Q: The target is a carrier domain-containing protein from a Planctomycetota bacterium, possibly just one domain of it: MDVNDKDVREVFTEELGISEDQIVATLEYNTISEWDSIAHMRLIAALENKFDIMIDVDDVIEMSTFAIACDTVKKYVSEN

The starting minibinder is: SPFEALEEYLRKNPDISPQSLSIIFGFYYYEGGEDAIDEFLERNGDKITPESLEEVVRYIDENPGSPAFAHLVAVKPRIESFLKRRLAAQ

This is the structural model for those sequences.
């Protein structure tokens, strides 16, 4: 299964309620009010469901930017 | 379990960043509200340095909420109360 950053971005728009142009690679947890700790848990659950993966808690805690989220999902899908 | 993994992470990372710790507090608040925060601190508060807990309080103060941050208002006084009790026990 190939992971497209567009698919990860779609999860961000749905769960955070922000526009696609806000979702730059450096978009960072807790620098916008929409991406707080509760929203983070919703993001993780949505990513796990969409890609059929289980993200380890270390990676959940350390997923601080959109770029890291993309890399994390790619890692887990490839290790399937 | 995810709770066991979180406890192991805290044990390995007593100097946890305020960003990471706020995520953990969000997880427990999402699961069980204010009571879950109290339980978390009773079970795990001693695994976290006082400095890290103080940094989370500052982090919360510097990011005053939208409605999405309502749980941070509940978390802050519980951290402060825990720190007072911990210092008094020394």
């Amino acid at each position: 299964m190939d992971v497209n950053d567009k698919d990860v971005r779609e999860v961000f728009t749905e769960e955070l309620g922000i526009s696609e142009d806000q979702i730059v690679a450096t978009l960072e947890y807790n620098t916008i009010s929409e991406w707080d700790s509760i929203a983070h848990m919703r993001l993780i659950a949505a990513l796990e469901n969409k890609f059929d993966i289980m993200i380890d808690v270390d990676d959940v805690i350390e997923m601080s930017t959109f770029a890291i989220a993309c890399d994390t999902v790619k890692k887990y899908v490839s290790e399937n | 379990s995810p709770f066991e993994a979180l406890e192991e992470y805290l044990r390995k990372n007593p100097d946890i960043s305020p960003q990471s710790l706020s995520i953990i507090f969000g997880f427990y608040y999402y699961e069980g509200g204010e009571d879950a925060i109290d339980e978390f601190l009773e079970r795990n508060g001693d695994k976290i340095t006082p400095e890290s807990l103080e940094e989370v309080v500052r982090y919360i103060d510097e990011n005053p909420g939208s409605p999405a941050f309502a749980h941070l208002v509940a978390v802050k006084p519980r951290i402060e109360s825990f720190l007072k009790r911990r210092l008094a026990a020394q």

None of these binders has been made or assayed, so all structures and outcomes are predictions.

What does I23->R do in the binder's second helix?

A: Predicted affinity falls. I23 nestles against the target's Y29, H40 and I61, whereas the arginine variant has no reliable docking position. A long, charged side chain probably suits this largely nonpolar patch poorly. The starting design remains the template, the best design so far, on which each variant is built.

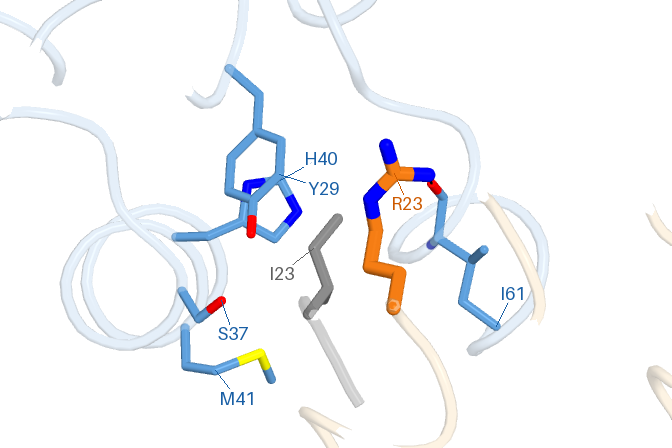
The binder's I23->R edit, with the old side chain gray, the new one orange, and target residues Y29, S37, H40, M41 and I61 blue. In every panel, a dashed line is a polar contact in that particular model; the description keeps to bonds found in a majority of the models.

Q: What about Y59->W in the fourth helix?

A: Predicted affinity is about the same, so the template stays. Tyrosine rests against the target's N30, while the bulkier tryptophan only grazes it. Hydrogen bonds from binder Y9 to target E62 and from binder Q19 to target E28 also disappear, without an evident cost.

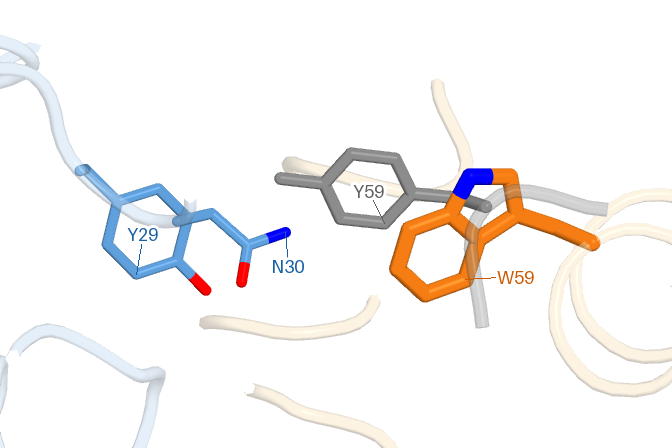
Y59->W beside target residues Y29 and N30.

Q: And K12->R in the first helix?

A: The modelled interface improves, and this variant becomes the template. Both residues form a salt bridge with the target's D58, while binder L6 loses contact with target V57. Arginine's broad guanidinium group may pair better with the carboxylate, though the contacts alone don't establish that.

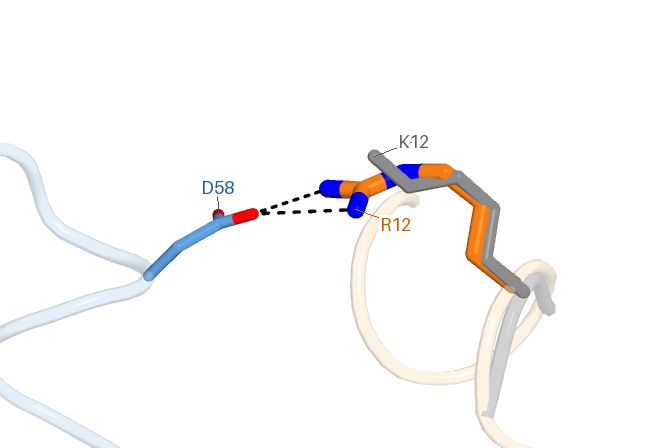
K12->R near target D58, with the old binder laid onto the new pose.

Q: What happens with P2->L, at the start of that helix?

A: Predicted affinity rises, and L2 joins R12 in the template. Proline has no stable contact, whereas leucine brushes the target's V57. Elsewhere, binder F69 gains contact with target S33 and binder H71 hydrogen-bonds to target N30, while binder Q19 loses its hydrogen bond to target E28. The benefit could come from the added nonpolar surface or from these distant adjustments.

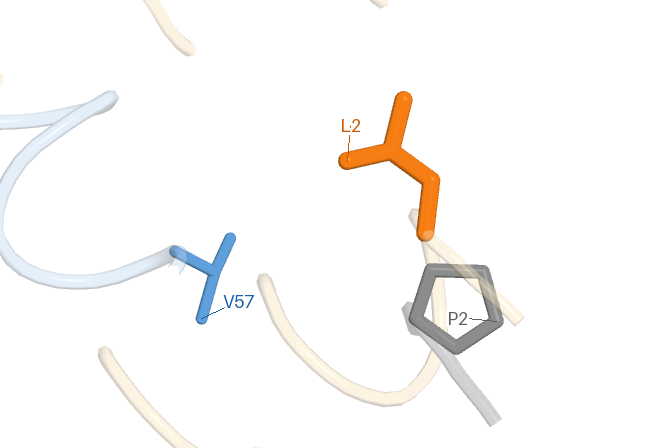
P2->L next to target V57.

Q: How does F69->N, in a binder loop, fare?

A: By the model, it is about as likely to bind, and the template keeps F69. The ring lies against the target's N30, I32 and S33; asparagine instead hydrogen-bonds to N30 and touches target D36. Other contacts reshuffle, with binder Q19 regaining its hydrogen bond to target E28 and binder Y59 and H71 losing theirs. Gains and losses seem to cancel.

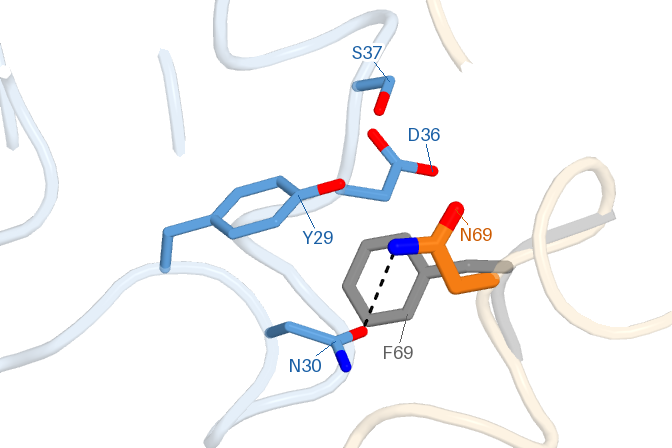
F69->N among target Y29, N30, D36 and S37, with the old binder laid onto the new pose.

Q: What comes of Y9->W in the first helix?

A: Predicted affinity falls sharply, so Y9 stays. Tyrosine lies across the target's D58, I61 and E62 and hydrogen-bonds to E62. With tryptophan, the binder cannot be placed with confidence. The larger ring lacks the hydroxyl and plausibly cannot reproduce that mix of packing and polar pairing.

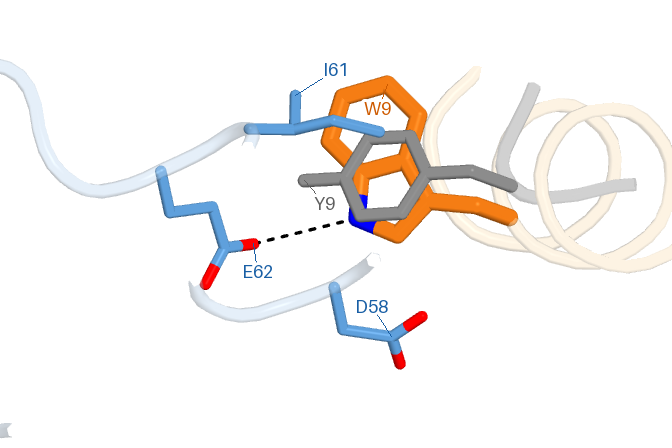
Y9->W with target residues D58, I61 and E62.

Q: Suppose Y59->F and F69->A are made together?

A: The modelled interface deteriorates, and neither edit is kept. Without its hydroxyl, binder position 59 gives up a hydrogen bond to the target's E28 and leans on target T31. Alanine at 69 hardly reaches target N30, abandoning the ring's contacts with I32 and S33. Either loss could matter, and this variant doesn't separate them.

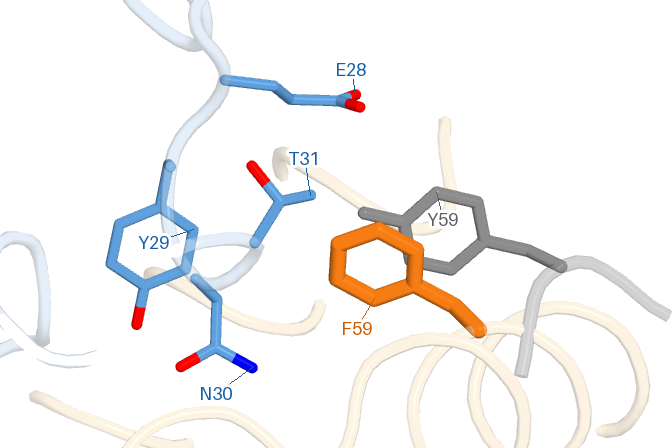
Y59->F beside target E28, Y29, N30 and T31.

Q: What does R12->I do?

A: The variant is far less likely to bind, by the model, and R12 is retained. Isoleucine cannot form the salt bridge to the target's D58, and no dependable complex emerges. Since lysine and arginine both make that bridge, a long, positive side chain appears important here.

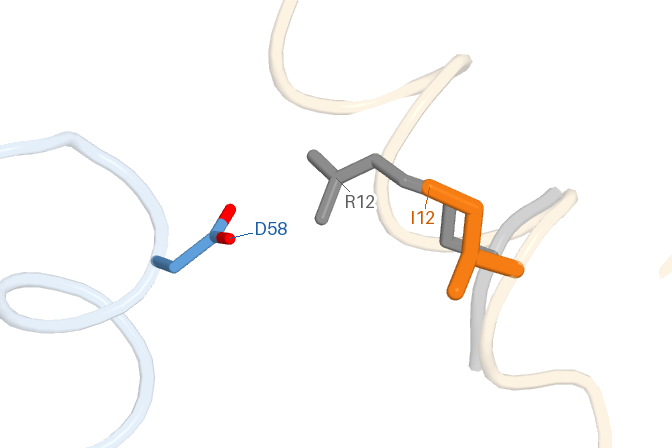
R12->I near target D58.

Q: How about Q19->H with G26->L, both in the second helix?

A: Predicted affinity falls steeply, leaving the template unchanged. Q19 sits against the target's E28 and S64, and G26 skims its Y29 and S37; the variant has no well-defined placement. Histidine may fit poorly, or leucine may crowd a spot where glycine allows a close approach, but the blame can't be assigned.

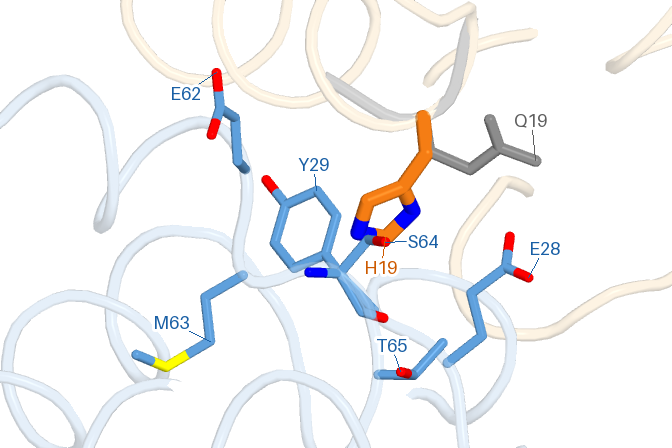
Q19->H near target residues including E28 and S64, with the variant laid onto the earlier design's pose.

Q: And Q19->Y alone?

A: The modelled interface deteriorates badly, so Q19 stays. Glutamine's contacts with the target's E28 and S64 give way to an uncertain docking. This single edit suggests that a flexible polar side chain suits the site better than a bulky ring, which would also fit the histidine variant.

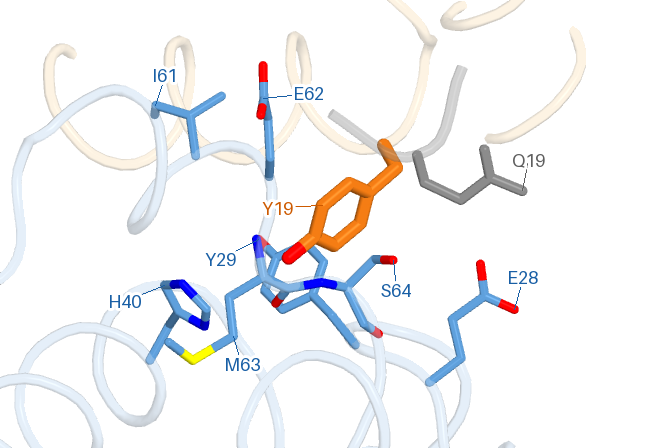
Q19->Y among target residues including E28, Y29 and S64.

Q: What about S20->T together with I24->S, in the same helix?

A: By the model, this variant is much less likely to bind, and both edits are dropped. In the template, both residues touch the target's I61, and S20 hydrogen-bonds to its backbone. The variant finds no convincing pose. Threonine's extra methyl might disturb that bond, and serine at 24 removes hydrophobic surface, but their separate effects are unknown.

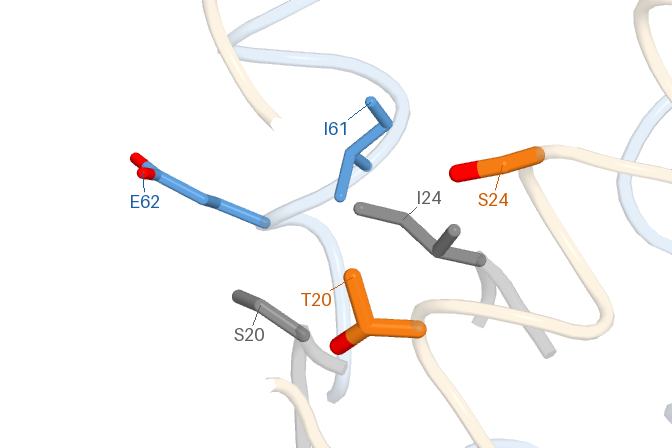
S20->T and I24->S beside target I61 and E62.

Q: What is the effect of Y9->H?

A: Predicted affinity falls, and the template keeps tyrosine. Histidine still touches the target's D58, I61 and E62, and hydrogen-bonds to D58 as well as E62. Binder S20 also gains a hydrogen bond to target E62, while binder F69 loses target S33. These contacts don't readily explain the decline. Given the tryptophan result, tyrosine may simply have the best size and shape of the three.

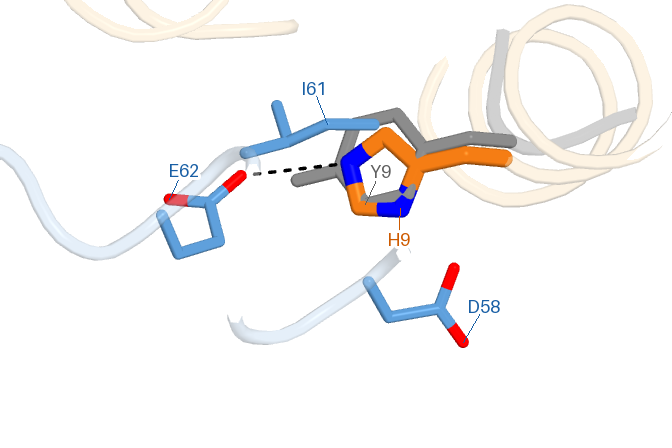
Y9->H with target residues D58, I61 and E62.

Q: What happens with L6->I in the first helix and F27->M in the second?

A: Predicted affinity rises greatly, and both edits enter the template. L6 rests on the target's I61, whereas I6 only grazes V57 and I61. F27 meets the target's S37, H40, M41 and V60, whereas M27 settles against M41 alone. The thinner contacts don't account for the gain. Flexible methionine might let the helix seat more comfortably, but neither edit can be credited alone.

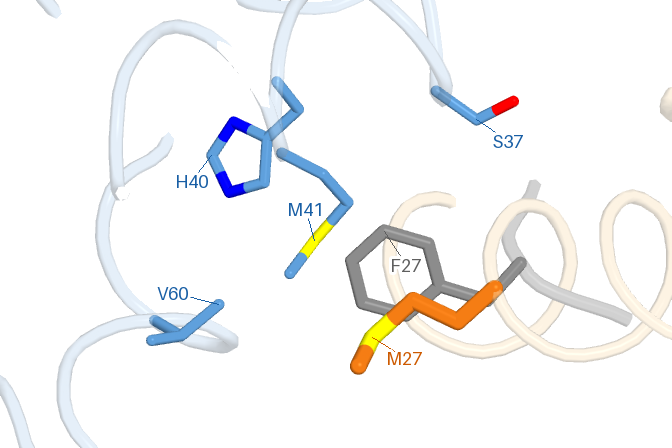
F27->M among target S37, H40, M41 and V60.

Q: And H71->N in the fifth helix?

A: The modelled interface deteriorates, so H71 stays. Histidine lightly touches the target's Y29 and N30, while asparagine makes no lasting contact. Binder F69 also loses target I32, hinting that H71 helps position the neighbouring binder loop.

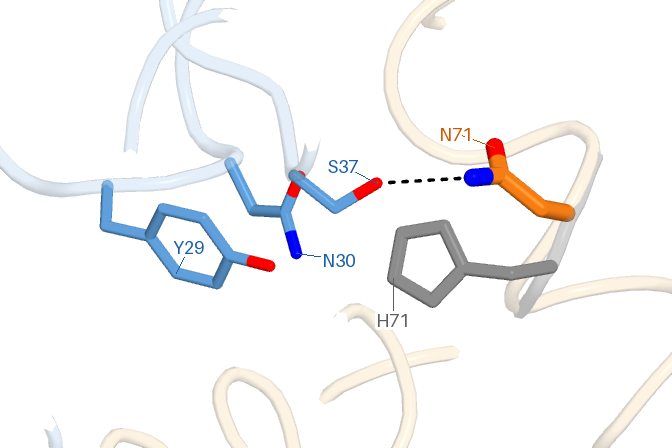
H71->N near target Y29, N30 and S37.

Q: What does I23->R do on the current template?

A: Predicted affinity falls sharply, and I23 is kept. Arginine retains isoleucine's contacts with the target's Y29, H40 and I61, loses S64, and hydrogen-bonds to the I61 backbone. Meanwhile, binder S20 loses its own bond to that backbone, and binder Q19 leaves target E28 and S64. Arginine seems to fit only at its neighbours' expense.

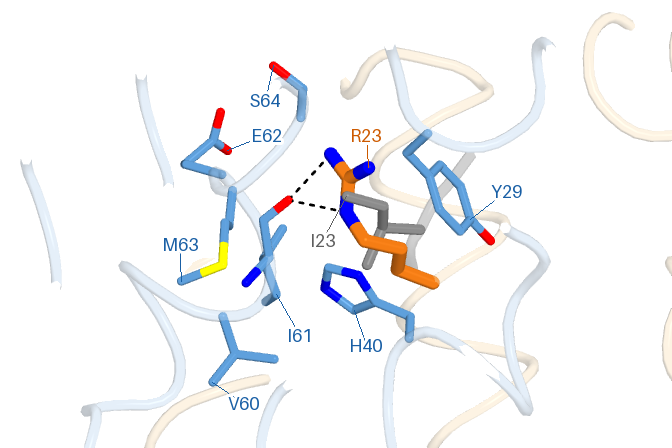
I23->R among target residues including Y29, H40, I61 and S64.

Q: What if I23->R and H71->N are combined?

A: The variant is far less likely to bind, by the model, and the template stands. The binder shifts: R23 hydrogen-bonds to the target's I61 backbone but lacks isoleucine's contact with H40, and position 71 brushes target I38 instead of Y29 and N30. Binder Q19 and S20 suffer the same losses as before. New contacts from binder S20, P67 and A68 to target E62, S33 and D36, respectively, apparently don't compensate.

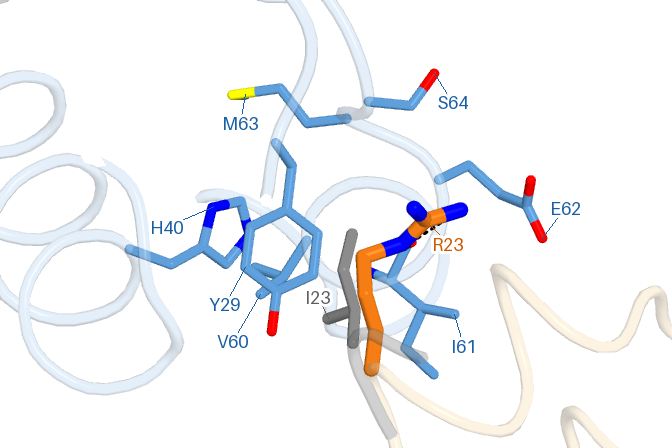
I23->R in the double variant, with target residues including Y29, H40, I61 and S64.

Q: Which design comes out best overall?

A: The one carrying P2->L, L6->I, K12->R and F27->M. Its interface is confidently modelled, and its predicted affinity is far above that of the start. Its sequence is: SLFEAIEEYLRRNPDISPQSLSIIFGMYYYEGGEDAIDEFLERNGDKITPESLEEVVRYIDENPGSPAFAHLVAVKPRIESFLKRRLAAQ

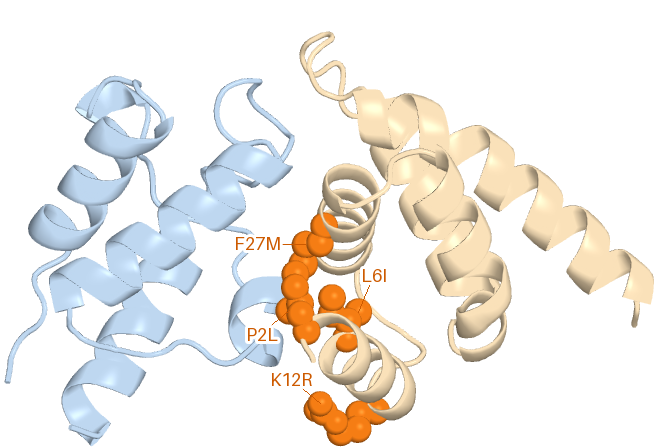
The whole final complex, with the target pale blue, the binder pale orange and the side chains that differ from the start as orange spheres.

Q: So what does this target want from a binder?

A: The predictions favor a hydrophobic centre with well-placed polar contacts around it. On the binder's second helix, I23 and I24 cover the target's I61, small S20 bonds to its backbone, and flexible Q19 lies against target E28 and S64. Binder Y30 meets target I38, and M27, favored together with I6, meets target M41.

On the first helix, they favor nonpolar L2 and A5 against target V57, tyrosine at 9 for packing and a hydrogen bond to target E62, and a positive charge at 12, preferably arginine, opposite target D58. Binder Y59 and F69 engage the target's loop from E28 to S33; each tolerates the single replacement tried, though trimming both is unfavorable.

The predictions argue against arginine at 23, other rings at 9, a bulky ring at 19, losing the charge at 12 and asparagine at 71. Fit appears to matter more than added contacts, since several variants gain hydrogen bonds yet lose predicted affinity.